What can a binder do with a phenylalanine on a helix, ringed by other greasy side chains but with acidic ones close by? That residue stands out at one site on the stress-response A/B barrel domain-containing protein from Bacteroidota, the target here. The binder is a nanobody, which reaches its target mainly through three loops, CDR1, CDR2 and CDR3.

Target sequence: MKRVIFLMLIALILSTTVQGQESKEEIQYYRVLAIKFKFGKADEGINRGMNLFKQALTDIGRENMVFQSESGPYDLLVFDPVSKDSPFQDDFRGDHFKAMIEIMGSEEALMKEIQEWSELVESQEIYYYKRIG
Starting nanobody: QVQLVESGGGLVQAGGSLRLSCAASGSIFRIIFMGWYRQAPGKERELVAAILGEDIALYADSVKGRFTISRDNAKNTVYLQMNSLKPEDTAVYYCNFWIIQLGPGHSVIKEYWGKGTPVTVSS

Numbers simply count along each chain, so they differ from standard antibody numbering. The phenylalanine is Phe97. Around it lie the target's Phe88 and Phe92 on loops, Met111 and Ile114 on a helix, and the acidic Glu107 and Glu108. An edge strand, Gln124 to Tyr127, offers its backbone for pairing. In the starting model, CDR2 covers Phe97, CDR3 pairs with the strand, and the binder's Lys64 forms a salt bridge with Glu107.

Structures and verdicts alike are computed; nobody has measured this binding. Each step tries its mutations on the current lead, the best design so far.

## Step 1: positions 56 and 107

What happens when two hydrophobic shapes are exchanged in CDR2 and a hydroxyl is removed in CDR3? The mutations are isoleucine 56 to leucine and serine 107 to alanine. Ile56 rests against the target's Gly94 and Phe97, while Ser107 pairs backbone to backbone with Ile126.

The pair is predicted to bind more tightly and becomes the current lead. Leu56 keeps Phe97 but not Gly94, and Ala107 keeps the strand pairing. Perhaps the serine hydroxyl, which had no clear partner, was no asset here, though the two changes are not separated.

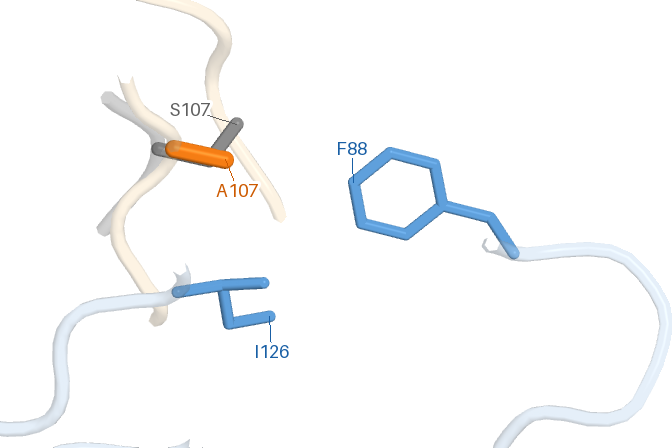
Serine 107 to alanine in close-up, with the old side chain gray, the new one orange, and the target's Phe88 and Ile126 blue. The close-ups each come from a single predicted structure, whose polar contacts are dashed; the text goes by what most predictions agree on, which may be fewer bonds.

## Step 2: positions 33 and 111

Does CDR1 need an aromatic ring near the target's Ile114? Here phenylalanine 33 goes to methionine, and in CDR3 glutamate 111 goes to glutamine. Phe33 only grazes Ile114, and Glu111 has no lasting contact with the target.

The modelled interface improves, and both mutations are carried forward. Met33 now sits firmly against Ile114, while Gln111 comes just within reach of Ser118. A flexible, hydrophobic methionine probably suits Ile114 well, but the share owed to glutamine remains unknown.

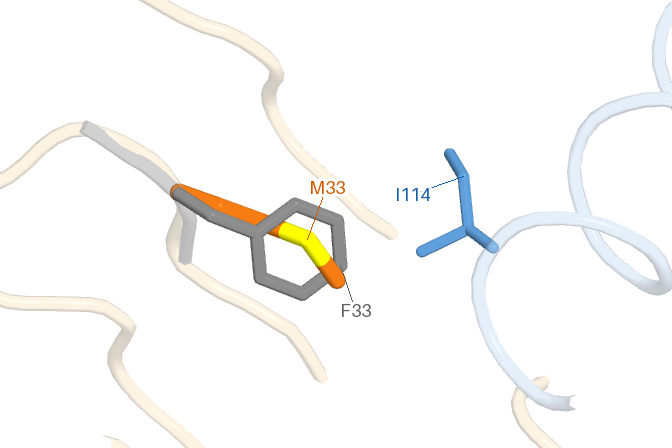
Phenylalanine 33 to methionine in close-up, beside the target's Ile114.

## Step 3: positions 56 and 58

How much does CDR2 depend on its two leucines? Leucine 56 is changed to asparagine and leucine 58 to phenylalanine. Leu56 covers the target's Phe97; Leu58 lies against Glu107 and Met111.

By the score the result is far inferior, so the current lead stays. Asn56 leaves Phe97 and makes only a marginal contact with Phe92. Phe58 touches Phe97 and Glu107 but gives up Met111. The binder also shifts, and Met33 and Tyr37 lose their contacts with Ile114 and Gln115. A polar asparagine is likely a poor replacement for leucine beside an aromatic ring, although phenylalanine 58 may share the blame.

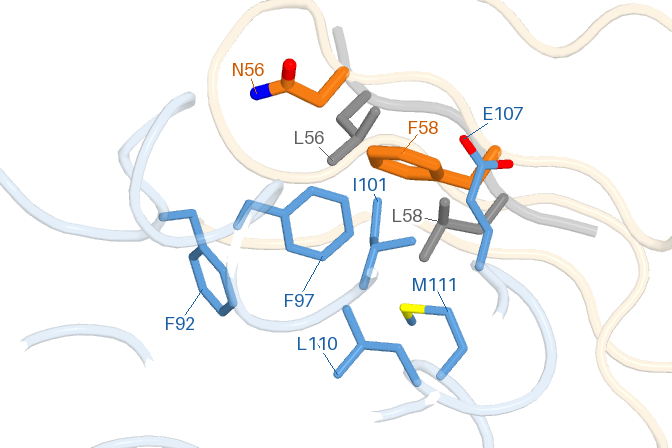
Leucine 56 to asparagine and leucine 58 to phenylalanine in close-up, with the target's Phe92, Phe97, Ile101, Glu107, Leu110 and Met111.

## Step 4: positions 50 and 52

Can a long, charged side chain be fitted in at the base of CDR2? The mutations are alanine 50 to arginine and leucine 52 to methionine. Ala50 has only a glancing contact with the target's Met111, while Leu52 packs against Phe97 and Ile114.

The pair is expected to hurt binding badly, and the current lead is kept. Arg50 does gain a hydrogen bond to Gln115, and Met52 holds both of its predecessor's contacts. However, the backbone hydrogen bonds from the binder's Arg45 and Leu47 to Gln115 disappear. The likeliest reason is size: arginine is far bulkier than the alanine it replaces.

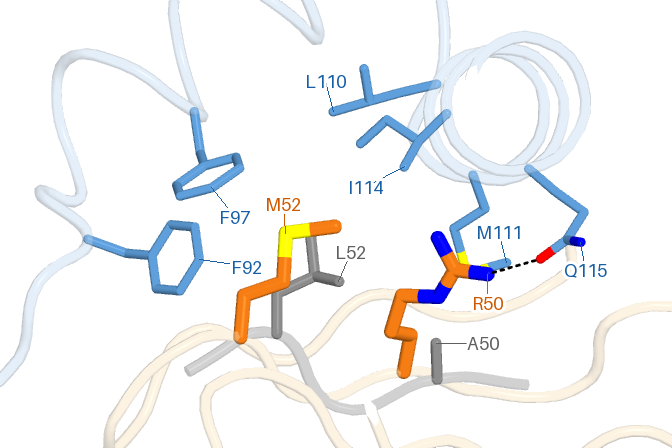
Alanine 50 to arginine and leucine 52 to methionine in close-up, with the target's Phe92, Phe97, Leu110, Met111, Ile114 and Gln115.

## Step 5: positions 29 and 107

Would a positive charge serve CDR1, and does position 107 need any side chain at all? Phenylalanine 29 becomes lysine, and alanine 107 becomes glycine. In the current lead Phe29 has no settled contact, and Ala107 contributes its backbone pairing with the target's Ile126.

The double mutant is predicted to bind more weakly, so neither change is kept. Lys29 just reaches Phe88, and Gly107 preserves the pairing. Nearby, Ile100 gains Ile126 while Val108 loses Glu125. A charged lysine may be a poor neighbor for Phe88, but the contacts do not show which mutation does the harm.

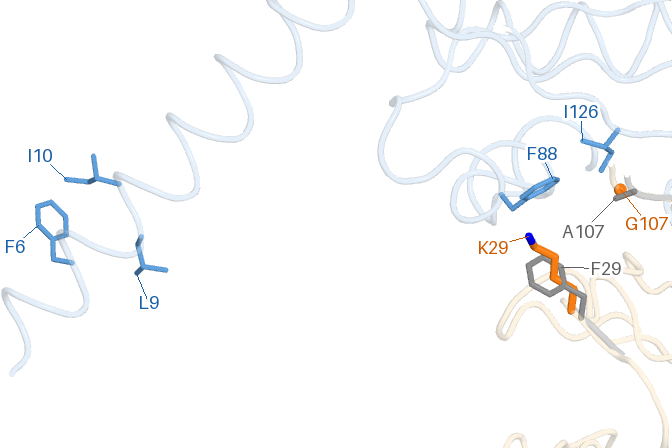
Phenylalanine 29 to lysine and alanine 107 to glycine in close-up, with the target's Phe6, Leu9, Ile10, Phe88 and Ile126.

## Step 6: positions 32 and 106

What if CDR1 gains a ring and CDR3 loses one? Isoleucine 32 is changed to tyrosine and histidine 106 to isoleucine. Ile32 has no steady partner in the current lead; His106 lies against the target's Glu125 and Tyr127.

The modelled interface deteriorates, and the current lead remains. This happens despite many new contacts: Tyr32 meets Met8 and Phe92, and Ile106 meets Pro87, Phe88, Ile126, Tyr127 and Tyr128, with an added backbone pairing to Ile126. The pose moves, and Met33 loses Ile114. One possible reason is that aliphatic isoleucine cannot replace a polar aromatic ring beside Glu125, a contact it gives up.

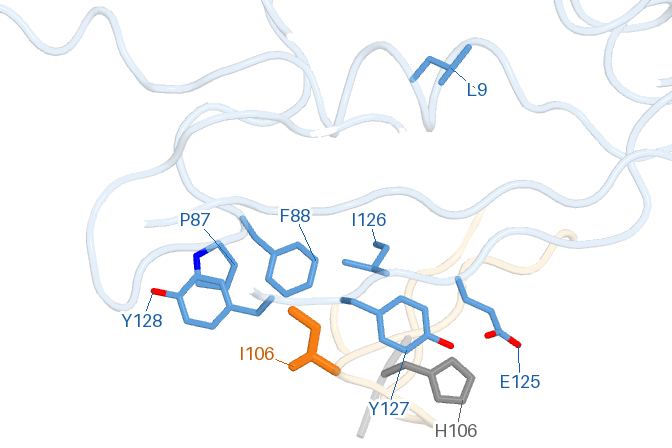
Histidine 106 to isoleucine in close-up, with the target's Leu9, Pro87, Phe88, Glu125, Ile126, Tyr127 and Tyr128.

## Step 7: positions 102 and 107

Is there room for more hydrophobic bulk in CDR3? The step combines leucine 102 to tryptophan with alanine 107 to isoleucine. Leu102 has no lasting contact, and Ala107 pairs through its backbone with the target's Ile126.

The larger side chains leave the design inferior by the score, and they are dropped. Trp102 reaches Phe88. Ile107 keeps the pairing and adds side-chain contacts with Phe88, Ile126 and Tyr128. Added contact therefore does not explain the loss; crowding by the larger side chains is a plausible guess.

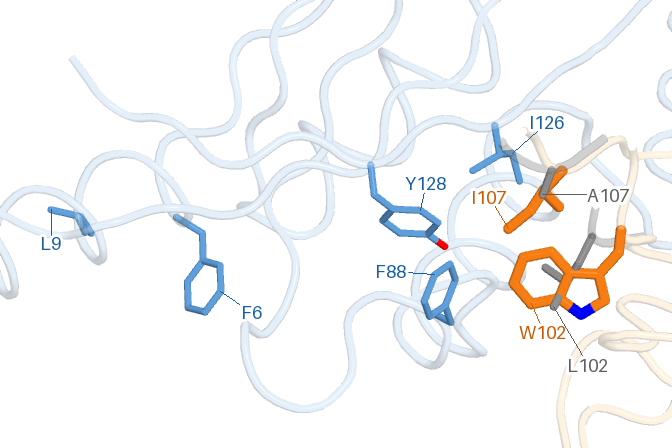
Leucine 102 to tryptophan and alanine 107 to isoleucine in close-up, with the target's Phe6, Leu9, Phe88, Ile126 and Tyr128.

## Step 8: positions 58 and 105

How does an acidic side chain fare in CDR2? Leucine 58 goes to glutamate, and in CDR3 glycine 105 goes to serine. Leu58 packs against the target's Glu107 and Met111, whereas Gly105 lightly touches Tyr127.

A much weaker interface is predicted, and the current lead is unchanged. Glu58 remains beside Glu107 but loses Met111, and Ser105 touches Tyr127 as lightly as before. The pose shifts, with Tyr37, Arg45 and Leu47 all losing contacts to Gln115. Repulsion between two negative charges, Glu58 and the target's Glu107, is the probable cause.

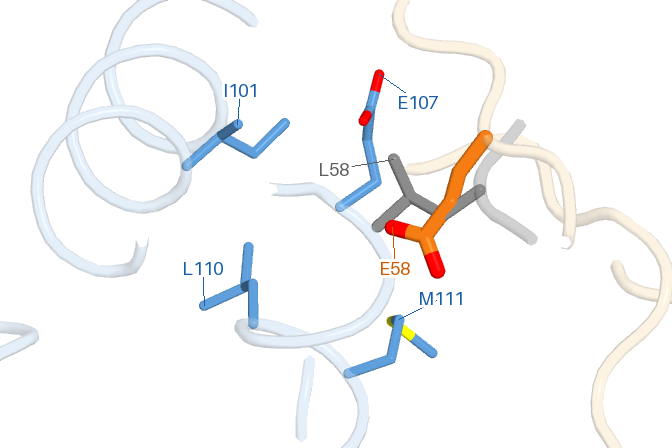
Leucine 58 to glutamate in close-up, with the target's Ile101, Glu107, Leu110 and Met111.

## Step 9: positions 32 and 109

Can the strand-pairing part of CDR3 take a larger residue? The mutations are isoleucine 109 to tyrosine and, in CDR1, isoleucine 32 to threonine. Ile109 pairs backbone to backbone with the target's Gln124 and packs on Gln124 and Ile126. Ile32 has no steady contact.

The score barely moves, so the current lead is retained. Tyr109 reproduces every contact of Ile109, and Thr32 is as unattached as Ile32. That preservation probably accounts for the near tie, along with small exchanges nearby: Leu47 gains Gln115, Ile100 gains Ile126, and Val108 loses Glu125.

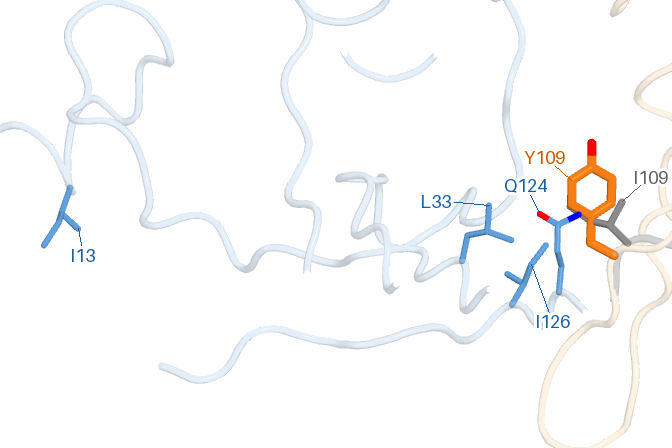
Isoleucine 109 to tyrosine in close-up, with the target's Ile13, Leu33, Gln124 and Ile126.

## Step 10: positions 29 and 59

Does a larger ring in CDR1 help, and does CDR2 need its tyrosine? Phenylalanine 29 is changed to tryptophan and tyrosine 59 to leucine. Phe29 has no settled contact, while Tyr59 lies at the margin of the target's Glu107, Glu108 and Met111.

Overall, the predicted binding is about level, and the current lead stays in place. Trp29 now packs against Phe88; Leu59 keeps faint contacts with Glu107 and Met111 but not Glu108. Exchanging one aromatic residue for another at 29 is a mild change, which may be why little happens.

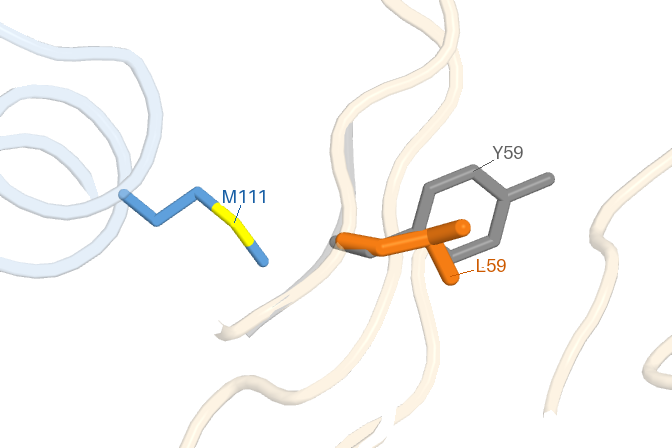
Tyrosine 59 to leucine in close-up, beside the target's Met111.

## Step 11: positions 30 and 104

What does reversing a charge in CDR1 do? Arginine 30 becomes glutamate, and proline 104 in CDR3 becomes histidine. Arg30 lightly touches the target's Asp91, and Pro104 touches nothing consistently.

Together they are expected to hurt binding, and the current lead holds. Glu30 has no steady contact, nor does His104, and the pose shifts. A negative side chain is likely to be unwelcome near Asp91, where a positive one was at least compatible.

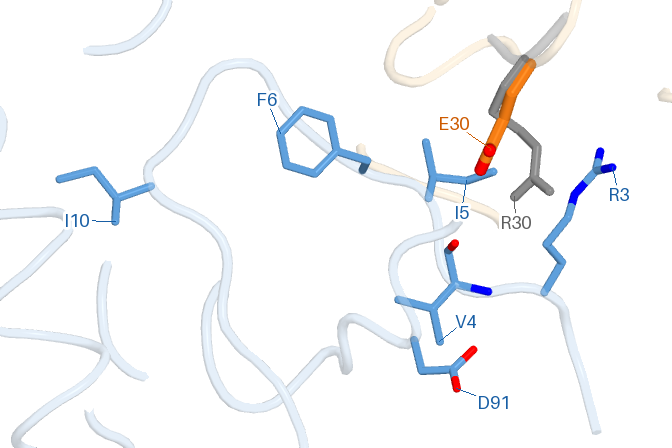
Arginine 30 to glutamate in close-up, with the target's Arg3, Val4, Ile5, Phe6, Ile10 and Asp91.

## Step 12: positions 104 and 107

How does isoleucine 107 behave with a different partner? Alanine 107 to isoleucine returns, now alongside proline 104 to leucine. Ala107 supplies its backbone pairing with the target's Ile126; Pro104 has no steady contact.

This time the modelled interface deteriorates sharply, and both mutations are discarded. Ile107 again adds Phe88, Ile126 and Tyr128 to the preserved pairing, while Leu104 finds no partner. The pose shifts, costing Met33 its contact with Ile114. Excess bulk at 107 fits both steps that tried it, though neither tested it alone.

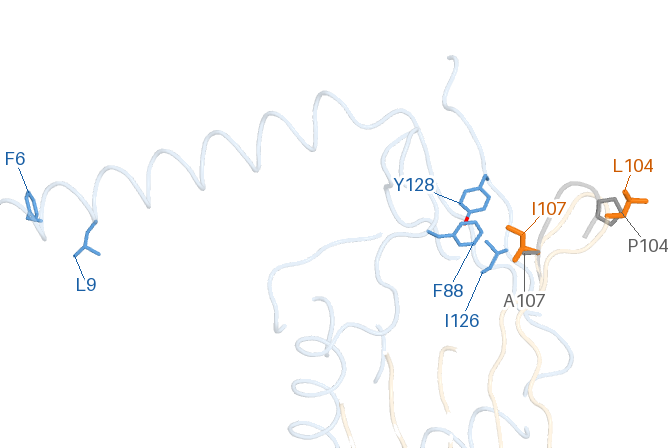
Proline 104 to leucine and alanine 107 to isoleucine in close-up, with the target's Phe6, Leu9, Phe88, Ile126 and Tyr128.

## Step 13: positions 58 and 106

What if CDR2 gives up bulk while CDR3 exchanges one ring for another? Leucine 58 goes to alanine and histidine 106 to tyrosine. Leu58 packs on the target's Glu107 and Met111, and His106 on Glu125 and Tyr127.

The pair is superior by the score and becomes the current lead. Ala58 keeps Glu107 only, while Tyr106 holds both of histidine's contacts. The pose shifts: Met33 gains Phe97 and Leu47 gains Glu108, but the backbone hydrogen bonds of Arg45 and Leu47 to Gln115 are lost. Tyrosine, aromatic and polar, plausibly suits the Glu125 and Tyr127 surface, yet alanine 58 may matter as much.

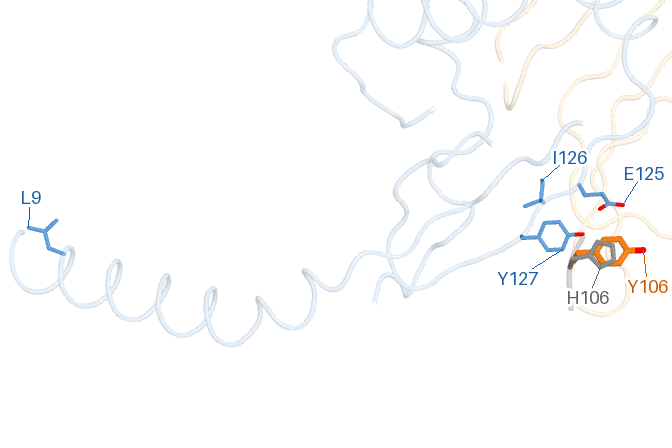
Histidine 106 to tyrosine in close-up, with the target's Leu9, Glu125, Ile126 and Tyr127.

## Step 14: positions 58 and 98

Could an arginine opposite Glu107 make up for a smaller residue in CDR3? The mutations are alanine 58 to arginine and tryptophan 98 to leucine. Ala58 lies against the target's Glu107, and Trp98 covers Ile114 and Ser118.

Binding is predicted to be far weaker, and the current lead survives. The model no longer places either new residue reliably, so there are no new contacts to interpret. Losing tryptophan's broad aromatic surface is a likely reason, but the arginine cannot be cleared.

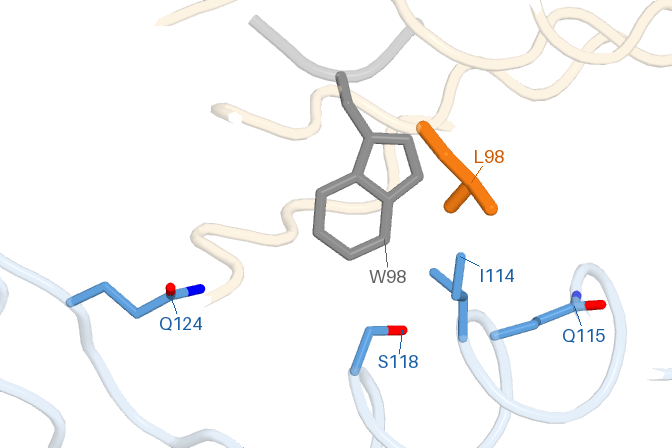
Tryptophan 98 to leucine in close-up, with the target's Ile114, Gln115, Ser118 and Gln124.

## Step 15: positions 50 and 56

Does position 50 accept a large side chain if it is aromatic rather than charged? Alanine 50 goes to tryptophan, and leucine 56 to methionine. Ala50 barely meets the target's Met111, while Leu56 packs on Phe97 and Lys98.

The outcome is far inferior by the score, and the mutations are rejected. Trp50 packs on Met111 and Ile114, and Met56 on Phe92 and Phe97, but Met33 loses both Phe97 and Ile114. Tryptophan's bulk probably disturbs the neighboring packing, in keeping with the arginine result at the same position.

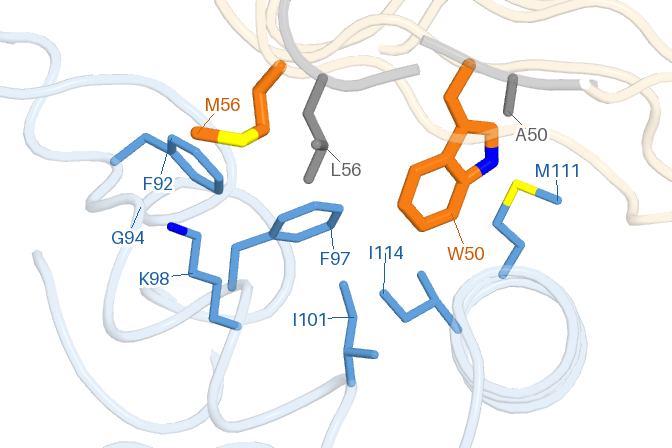
Alanine 50 to tryptophan and leucine 56 to methionine in close-up, with the target's Phe92, Gly94, Phe97, Lys98, Ile101, Met111 and Ile114.

## Where the steps lead

Which design comes out on top? It is the lead from step 13, carrying leucine 56, alanine 107, methionine 33, glutamine 111, alanine 58 and tyrosine 106. It is predicted to bind far more tightly than the starting nanobody.

Best design: QVQLVESGGGLVQAGGSLRLSCAASGSIFRIIMMGWYRQAPGKERELVAAILGEDLAAYADSVKGRFTISRDNAKNTVYLQMNSLKPEDTAVYYCNFWIIQLGPGYAVIKQYWGKGTPVTVSS

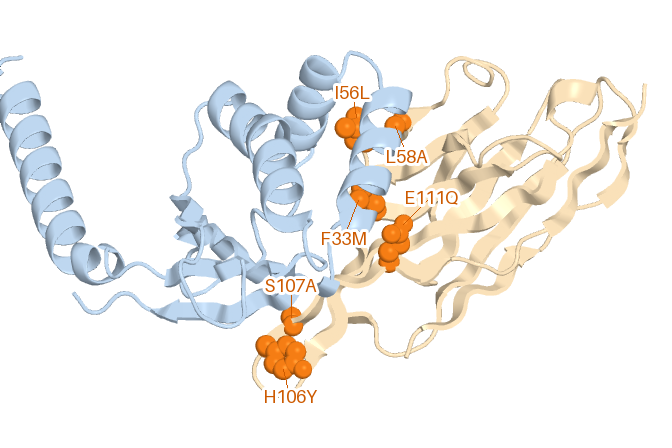
The whole final complex, with the target pale blue, the binder pale orange, and the side chains that differ from the start shown as orange spheres.

## What this target wants from a binder

Which positions carry the interface? The predictions favor a hydrophobic center: Met33, Leu52, Leu56 and Trp98 of the binder against Phe97, Met111 and Ile114 of the target. Leucine is the best choice seen at 56, and asparagine there belongs to a heavy loss. Position 98 seems to want its tryptophan, though leucine was tried only beside another mutation.

What should stay small? Position 50 favors alanine, since both arginine and tryptophan accompany large losses. Alanine also looks best at 107, where the backbone pairs with Ile126; glycine and isoleucine both appear in weaker designs. At 58, alanine is in the best design, while phenylalanine, glutamate and arginine all appear in much weaker ones.

Where do polarity and charge belong? An aromatic, polar residue suits 106, with tyrosine in the best design and isoleucine in a weaker one. Near Glu107 and Glu108, added negative charge is best avoided, while Lys64 provides a fitting salt bridge. Arginine 30 looks preferable to glutamate near Asp91. Because every step paired two mutations, these remain preferences of the predictions, and single changes would test them best.